Scientist: The target is an SH2 domain-containing protein from Spirurina: MHCRTEWIYPIDENLEKQLRQVAYFCRFAHRNNVISALLEQSEGAFVIRLSESKRKCLALSVRVPFSHNPTGVSHYLIIRNNNGFKLRGSNKYFPSIPMLVTHHSVMPEQLPCRLIFAHWGNRWKCTETNNNYDYPPNDNDDKCSKVGNDNQ

The starting binder is a nanobody, numbered sequentially along its chain: QVQLVESGGGLVQPGGSLRLSCAASGFAINSALMGWYRQAPGKQRELVARFYRDRALWYADSVKGRFTISGDNAKNTVYLQMNSLKPEDTAVYYCNAIDFGSGRGSRPIFYWGQGTQVTVSS

A model of the two together, with the target as the first chain:
């Protein structure tokens, strides 16, 4: 496990603009708001968010089966390097975040369930304004954790 | 501090009913992921039901249709209504609360009650 050797900042201006067009991305989502929103959704619902770490990693938060994780929500680190984007611990790279999530909606790989594109309606409130301290450092996003398992 | 206190266990005949209660203190039940586990002799503890805010989220297949989890925010209490009880339901039942936290470096904290014995015997 080498979190530091292939690290690249996962978001640039172009990628962020593209991600703002999708319903599942919320850059500065508060962790508890993400968990609360996902607990009200079916297994496989997910949010892509900025992990609050010194490396500014992306995270994939997924509503997972309670048999897999008793909390019902698992968090997975997304790594970017010269080969593209991947889930940490996987060898599969994708050219874009939309392609990564679309793939895992068909082939879960290390995830405990397939991703689904949830209809959030008015239940999900993602604000992008002035909330740098609403997204605390996510030690679990930066820690060496089990791939495709409970990522606290 | 956080405390969970179970009650309502006892001895019951097959086909009977019991209602377990889990009184919570030190936090509001609508701020946590609530649940019931059970542990039969010689077996691992297993999740029975999950409850969040105002909804049951999940039941184990072995109890679907017979057990109902619910909450009362005014009493800060979670319940497990157990109907059509079978000898296989004999276990110690534990209330569980998961607090996800909100600060920097937060990770979930699991709270457990002391358990209440349920015995279903012919």
């Amino acid at each position: 496990m080498h979190c530091r050797t292939e690290w690249i900042y996962p978001i640039d201006e172009n990628l962020e603009k593209q991600l703002r067009q999708v319903a599942y991305f919320c850059r500065f989502a508060h962790r508890n708001n993400v968990i609360s929103a996902l607990l009200e959704q079916s297994e496989g619902a997910f949010v892509i968010r900025l992990s609050e770490s010194k490396r500014k990693c992306l995270a994939l938060s997924v509503r997972v089966p309670f048999s897999h994780n008793p909390t019902g929500v698992s968090h997975y680190l997304i790594i970017r390097n010269n080969n593209g984007f991947k889930l940490r611990g996987s060898n599969k790279y994708f050219p874009s975040i939309p392609m990564l999530v679309t793939h895992h909606s068909v082939m879960p790989e290390q995830l405990p369930c397939r991703l689904i594109f949830a209809h959030w309606g008015n239940r999900w409130k993602c604000t992008e304004t002035n909330n740098n301290y609403d997204y605390p450092p996510n030690d679990n996003d930066d820690k060496c954790s089990k791939v495709g398992n409970d990522n606290q | 501090q956080v405390q969970l206190v179970e009650s309502g266990g006892g001895l019951v005949q097959p086909g009977g009913s019991l209602r377990l209660s889990c009184a919570a203190s030190g936090f509001a039940i609508n701020s946590a992921l609530m649940g019931w586990y059970r542990q039969a002799p010689g077996k691992q503890r297993e999740l029975v039901a999950r409850f969040y805010r105002d909804r049951a989220l999940w039941y184990a297949d072995s109890v679907k249709g017979r057990f109902t989890i619910s909450g009362d925010n005014a009493k800060n209490t979670v319940y497990l209504q157990m109907n059509s009880l079978k000898p296989e339901d004999t276990a110690v039942y534990y209330c569980n609360a998961i607090d996800f936290g909100s600060g920097r470096g937060s990770r979930p904290i699991f709270y457990w009650g002391q358990g209440t014995q349920v015995t279903v015997s012919s």

How does it sit?

Colleague: All structures and binding effects here are computed, not measured. The binder's Tyr52 and Phe100 lie against a target helix carrying Ile35, Ser36 and Leu39, while its Arg53 forms a salt bridge with target Glu40. Binder residues including Leu33, Arg50, Leu57, Trp58 and Ile98 cover a target loop bearing Phe66, Pro70 and Thr71.

Scientist: Call the best design so far the template. How does the first trial, P108S, compare with it?

Colleague: It probably outperforms the template, and replaces it. In CDR3, Pro108 rests on target Thr71, whereas serine finds no steady partner. Elsewhere, binder Leu47 gains contact with target Pro70, while binder Phe100 and Phe110 lose target Thr71 and Pro70, respectively. Removing proline may relax the loop, but the contacts don't explain the gain.

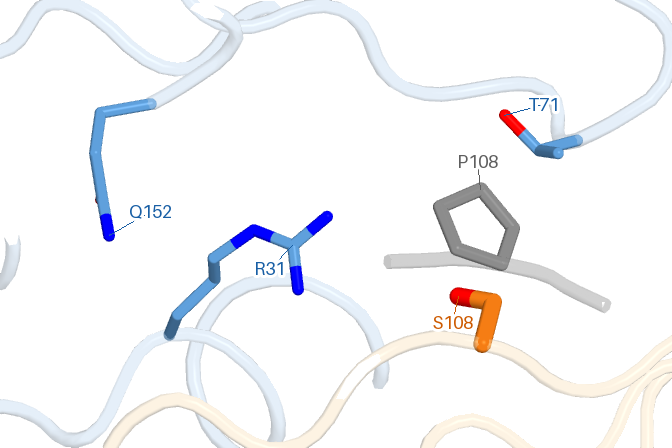
P108S is shown with target Arg31, Thr71 and Gln152, with the old side chain gray, the new one orange and target residues blue. Here and below, any dashes link polar atoms that lie close in one sampled model; some don't hold up in repeat predictions, and the text doesn't count them.

Scientist: Is L57M+I98F+S102R an upgrade?

Colleague: Yes, a predicted upgrade, and it becomes the template. Met57 in CDR2 keeps leucine's contact with target Phe66. In CDR3, Phe98 stays on target Thr71, and Arg102, like serine, only grazes target Asn32. Binder Leu33, Trp58 and Phe100 gain contacts with target Phe66, Ser67 and Ser36, respectively. That suggests a snugger fit, though no single mutation can take the credit.

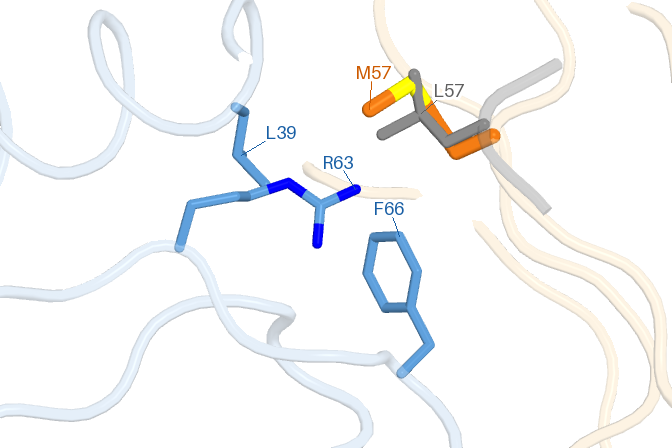
L57M is shown with target Leu39, Arg63 and Phe66.

Scientist: Does A32L compromise binding?

Colleague: No, it is predicted to match the template, which stays. Neither alanine nor leucine at this CDR1 position steadily reaches the target, so the added hydrophobic bulk seems to go unused.

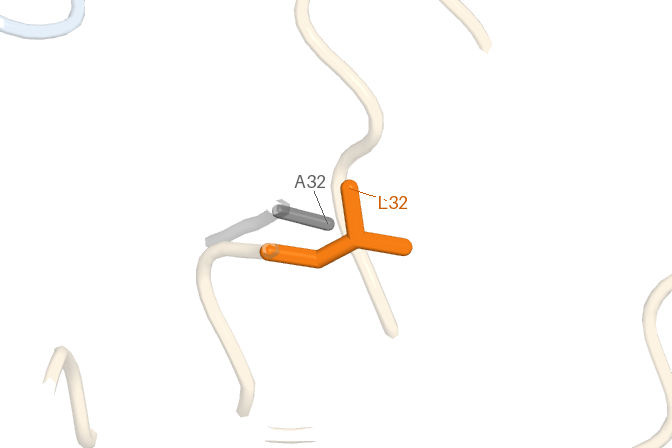
A32L is shown, with no target residue close enough to draw.

Scientist: Is M57V+F100T+G101S expected to increase affinity?

Colleague: No, a large decrease is expected. Val57 still meets target Phe66. In CDR3, however, Phe100 lies across target Asn32, Ile35, Ser36 and Leu39, which threonine merely brushes. Ser101 loses glycine's light touch on Asn32, although binder Arg102 gains a backbone hydrogen bond there. Uncovering the helix's hydrophobic face is a plausible cause, but the mutations aren't separated.

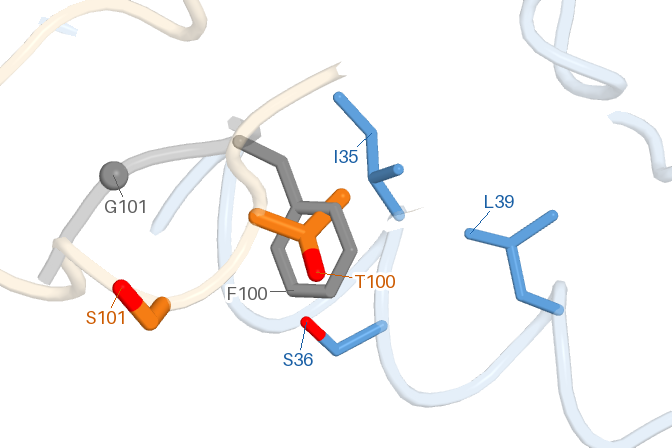
F100T+G101S is shown with target Ile35, Ser36 and Leu39, the old binder laid onto the new pose.

Scientist: How does Y52M+F100Y+G105L affect the binder?

Colleague: It probably underperforms the template. Met52 in CDR2 keeps contact with target Leu39 but loses tyrosine's hydrogen bond to target Ser36. Tyr100 still covers the helix and makes a backbone hydrogen bond to target Asn32. Leu105 in CDR3 reaches target Tyr133, where glycine had no steady contact. Losing the ring and hydrogen bond at 52 may outweigh these additions, though any of the mutations could contribute.

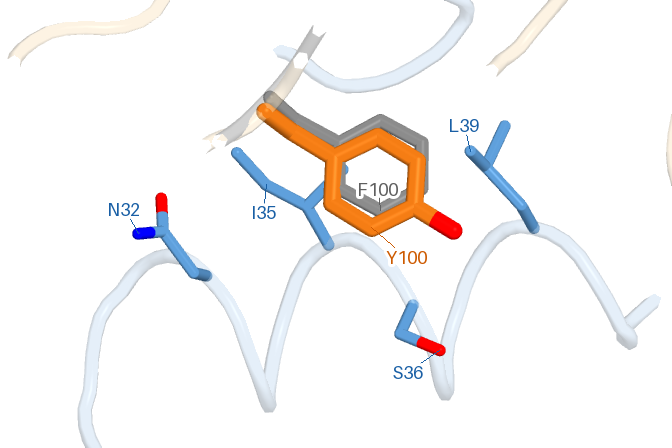
F100Y is shown with target Asn32, Ile35, Ser36 and Leu39.

Scientist: Is S106G an upgrade?

Colleague: No, it's predicted to be a sideways move, and isn't kept. Serine and glycine both just skim target Asn32 from CDR3, so the hydroxyl appears to add little.

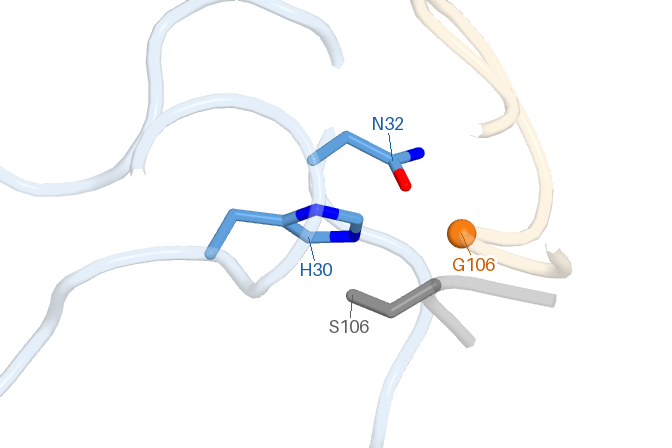
S106G is shown with target His30 and Asn32, the old binder laid onto the new pose.

Scientist: Does S106D compromise binding?

Colleague: No, modelled binding is about the same. Aspartate gives up the faint contact with target Asn32, the pose shifts, and binder Arg55 gains a hydrogen bond to the backbone of target Leu39. The new charge finds no steady partner, and the template stays.

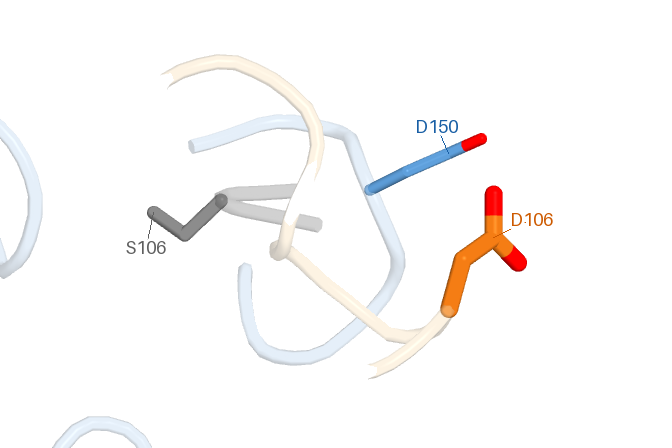
S106D is shown with target Asp150, the old binder laid onto the new pose.

Scientist: Is S108E expected to increase affinity?

Colleague: Yes, an increase is expected, and this becomes the template. Ser108 hardly reaches target Ile35. The longer glutamate lies against target Ile35 and Arg31 and forms a salt bridge with that arginine. It probably suits this spot because its methylene groups supply packing while its carboxylate meets a positive charge.

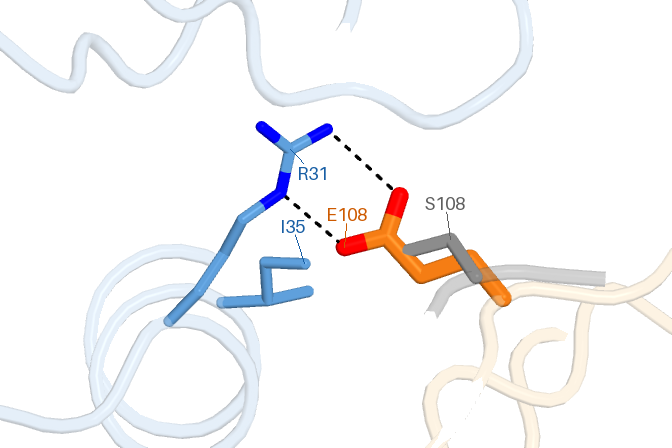
S108E is shown with target Arg31 and Ile35.

Scientist: How does Y52T compare with that template?

Colleague: It probably underperforms by a wide margin. Tyr52 hydrogen-bonds to target Ser36 and leans on target Leu39, and threonine is presumably too short to do the same. The variant can't be placed reliably on the target, so its contacts are unknown.

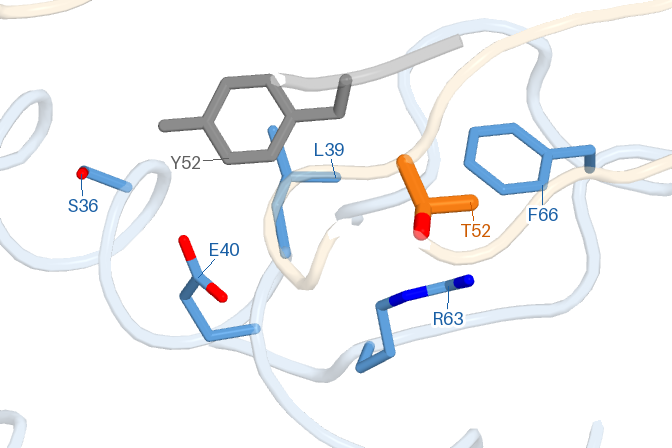
Y52T is shown with target Ser36, Leu39, Glu40, Arg63 and Phe66, the variant laid onto the earlier pose.

Scientist: Is R104E an upgrade?

Colleague: No, the prediction is a sideways move, so Arg104 stays. From CDR3, it rests against target His30 and Asn132, contacts that glutamate loses. Binder Ser106 gains a hydrogen bond to the backbone of target Asn32, while binder Gly101 loses its backbone bond to that residue. Tolerating a charge reversal suggests the arginine is dispensable.

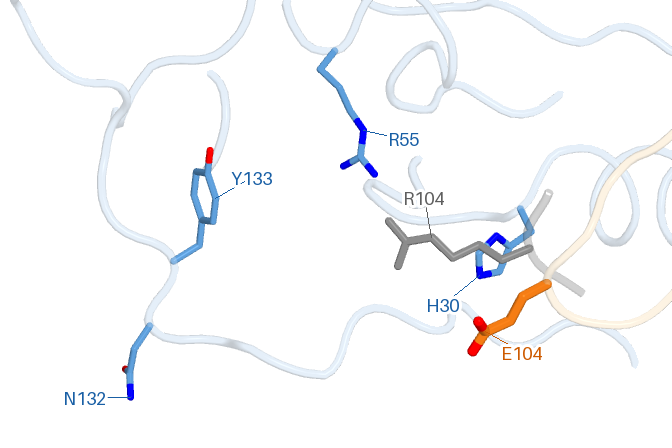
R104E is shown with target His30, Arg55, Asn132 and Tyr133.

Scientist: Does Y52W compromise binding?

Colleague: No, it's computed to match the template, which keeps tyrosine. Tryptophan still lies on target Leu39 and hydrogen-bonds to target Glu40 instead of Ser36. Another large aromatic with a hydrogen-bond donor can apparently do the job.

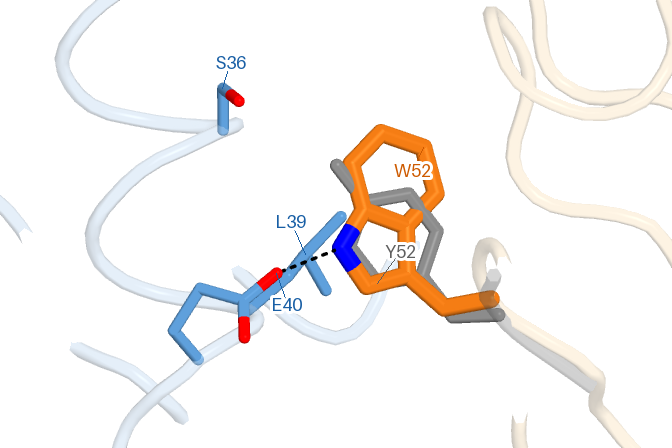
Y52W is shown with target Ser36, Leu39 and Glu40.

Scientist: Is F98W+R104K+S106R expected to increase affinity?

Colleague: No, a decrease is expected. Trp98 keeps target Thr71 and adds Ile35, Lys104 loses target His30 and Asn132, and Arg106 trades a glancing contact with target Asn32 for equally faint ones with Asn138 and Asp139. A backbone hydrogen bond to Asn32 passes from binder Gly101 to Phe100. Since positions 104 and 106 tolerate other mutations, crowding by tryptophan is possible, but this trial doesn't isolate it.

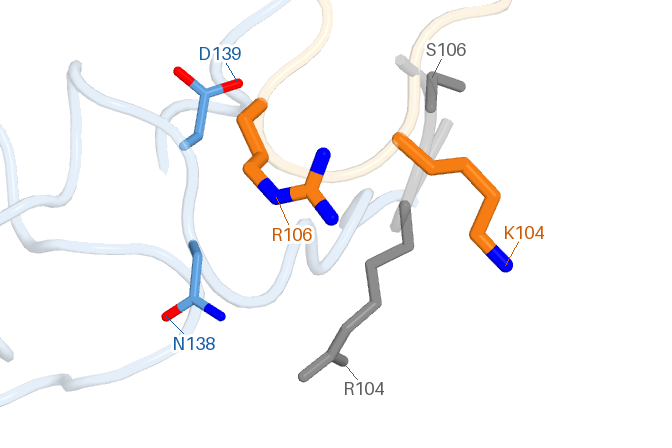
R104K+S106R is shown with target Asn138 and Asp139, the old binder laid onto the new pose.

Scientist: How does the reversion R102S affect the binder?

Colleague: It probably matches the template, so Arg102 remains. Arginine only brushes target Asn32, while serine makes a backbone hydrogen bond to it. This hints that the earlier gain from L57M+I98F+S102R owes little to the arginine.

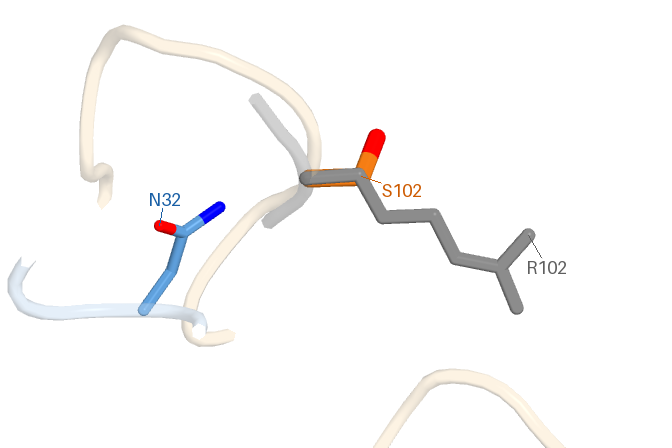
R102S is shown with target Asn32.

Scientist: Is S106I an upgrade?

Colleague: No, it's another predicted sideways move, and isn't kept. Isoleucine loses serine's slight contact with target Asn32, and binder Arg104 leaves target His30. With glycine, aspartate and isoleucine all tolerated, position 106 looks peripheral.

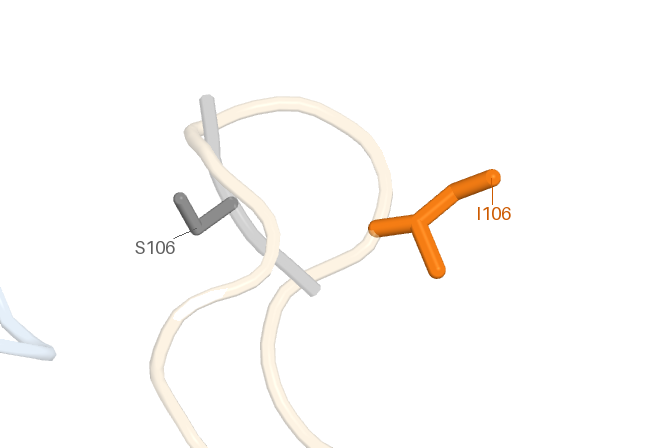
S106I is shown with the old binder laid onto the new pose and no target residue close enough to draw.

Scientist: Does L33Y compromise binding?

Colleague: Yes, it's predicted to compromise it severely. Leu33 in CDR1 nestles against target Phe66 and Thr71. The larger, more polar tyrosine may not fit there, although the variant has no dependable pose to confirm that.

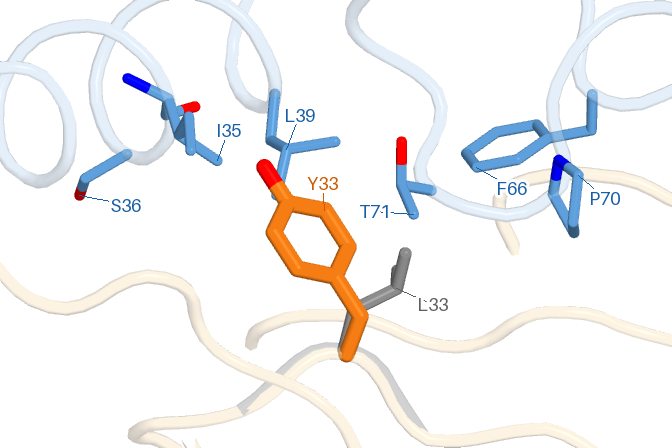
L33Y is shown with target Ile35, Ser36, Leu39, Phe66, Pro70 and Thr71, the variant laid onto the earlier pose.

Scientist: Is Y52V expected to increase affinity?

Colleague: No, a large decrease is expected. Valine loses the hydrogen bond to target Ser36 and scarcely reaches target Leu39. As with threonine, a short, branched side chain seems unable to span the gap to the helix.

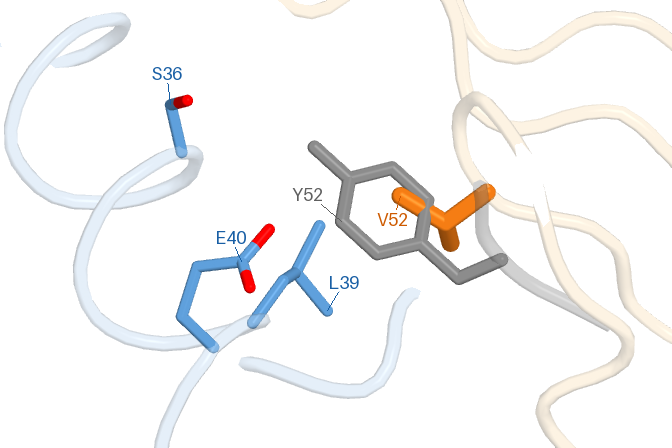
Y52V is shown with target Ser36, Leu39 and Glu40.

Scientist: Which design comes out best overall?

Colleague: The template established by S108E, which carries L57M+I98F+S102R+P108E relative to the start. It is predicted to bind far better than the starting design, and its interface is modelled with confidence.

Its sequence is: QVQLVESGGGLVQPGGSLRLSCAASGFAINSALMGWYRQAPGKQRELVARFYRDRAMWYADSVKGRFTISGDNAKNTVYLQMNSLKPEDTAVYYCNAFDFGRGRGSREIFYWGQGTQVTVSS

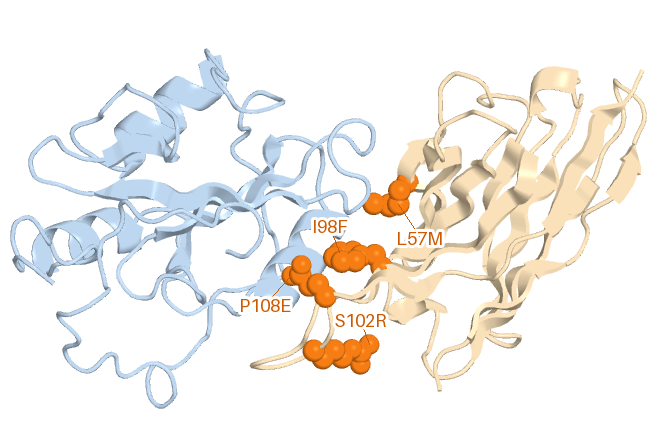
The final complex is shown with the target pale blue, the binder pale orange and side chains that differ from the start as orange spheres.

Scientist: So what does this target want from a binder?

Colleague: Against the target helix, the predictions favor large aromatics. Binder position 52 does best with tyrosine or tryptophan, covering target Leu39 and hydrogen-bonding nearby. Binder Phe100 spans target Asn32, Ile35, Ser36 and Leu39, though its importance is inferred from combined mutations. Complementary charges flank that patch: binder Glu108 pairs with target Arg31, and binder Arg53, never varied, with target Glu40.

Against the target loop around Phe66 and Thr71, they favor hydrophobic packing from binder Leu33, Met57 and Phe98, the last two supported only as part of a group. Binder positions 32, 102, 104 and 106 tolerate the single mutations tried but gain nothing. The predictions argue against short side chains at 52, tyrosine at 33 and, less certainly, a small residue at 100 or tryptophan at 98.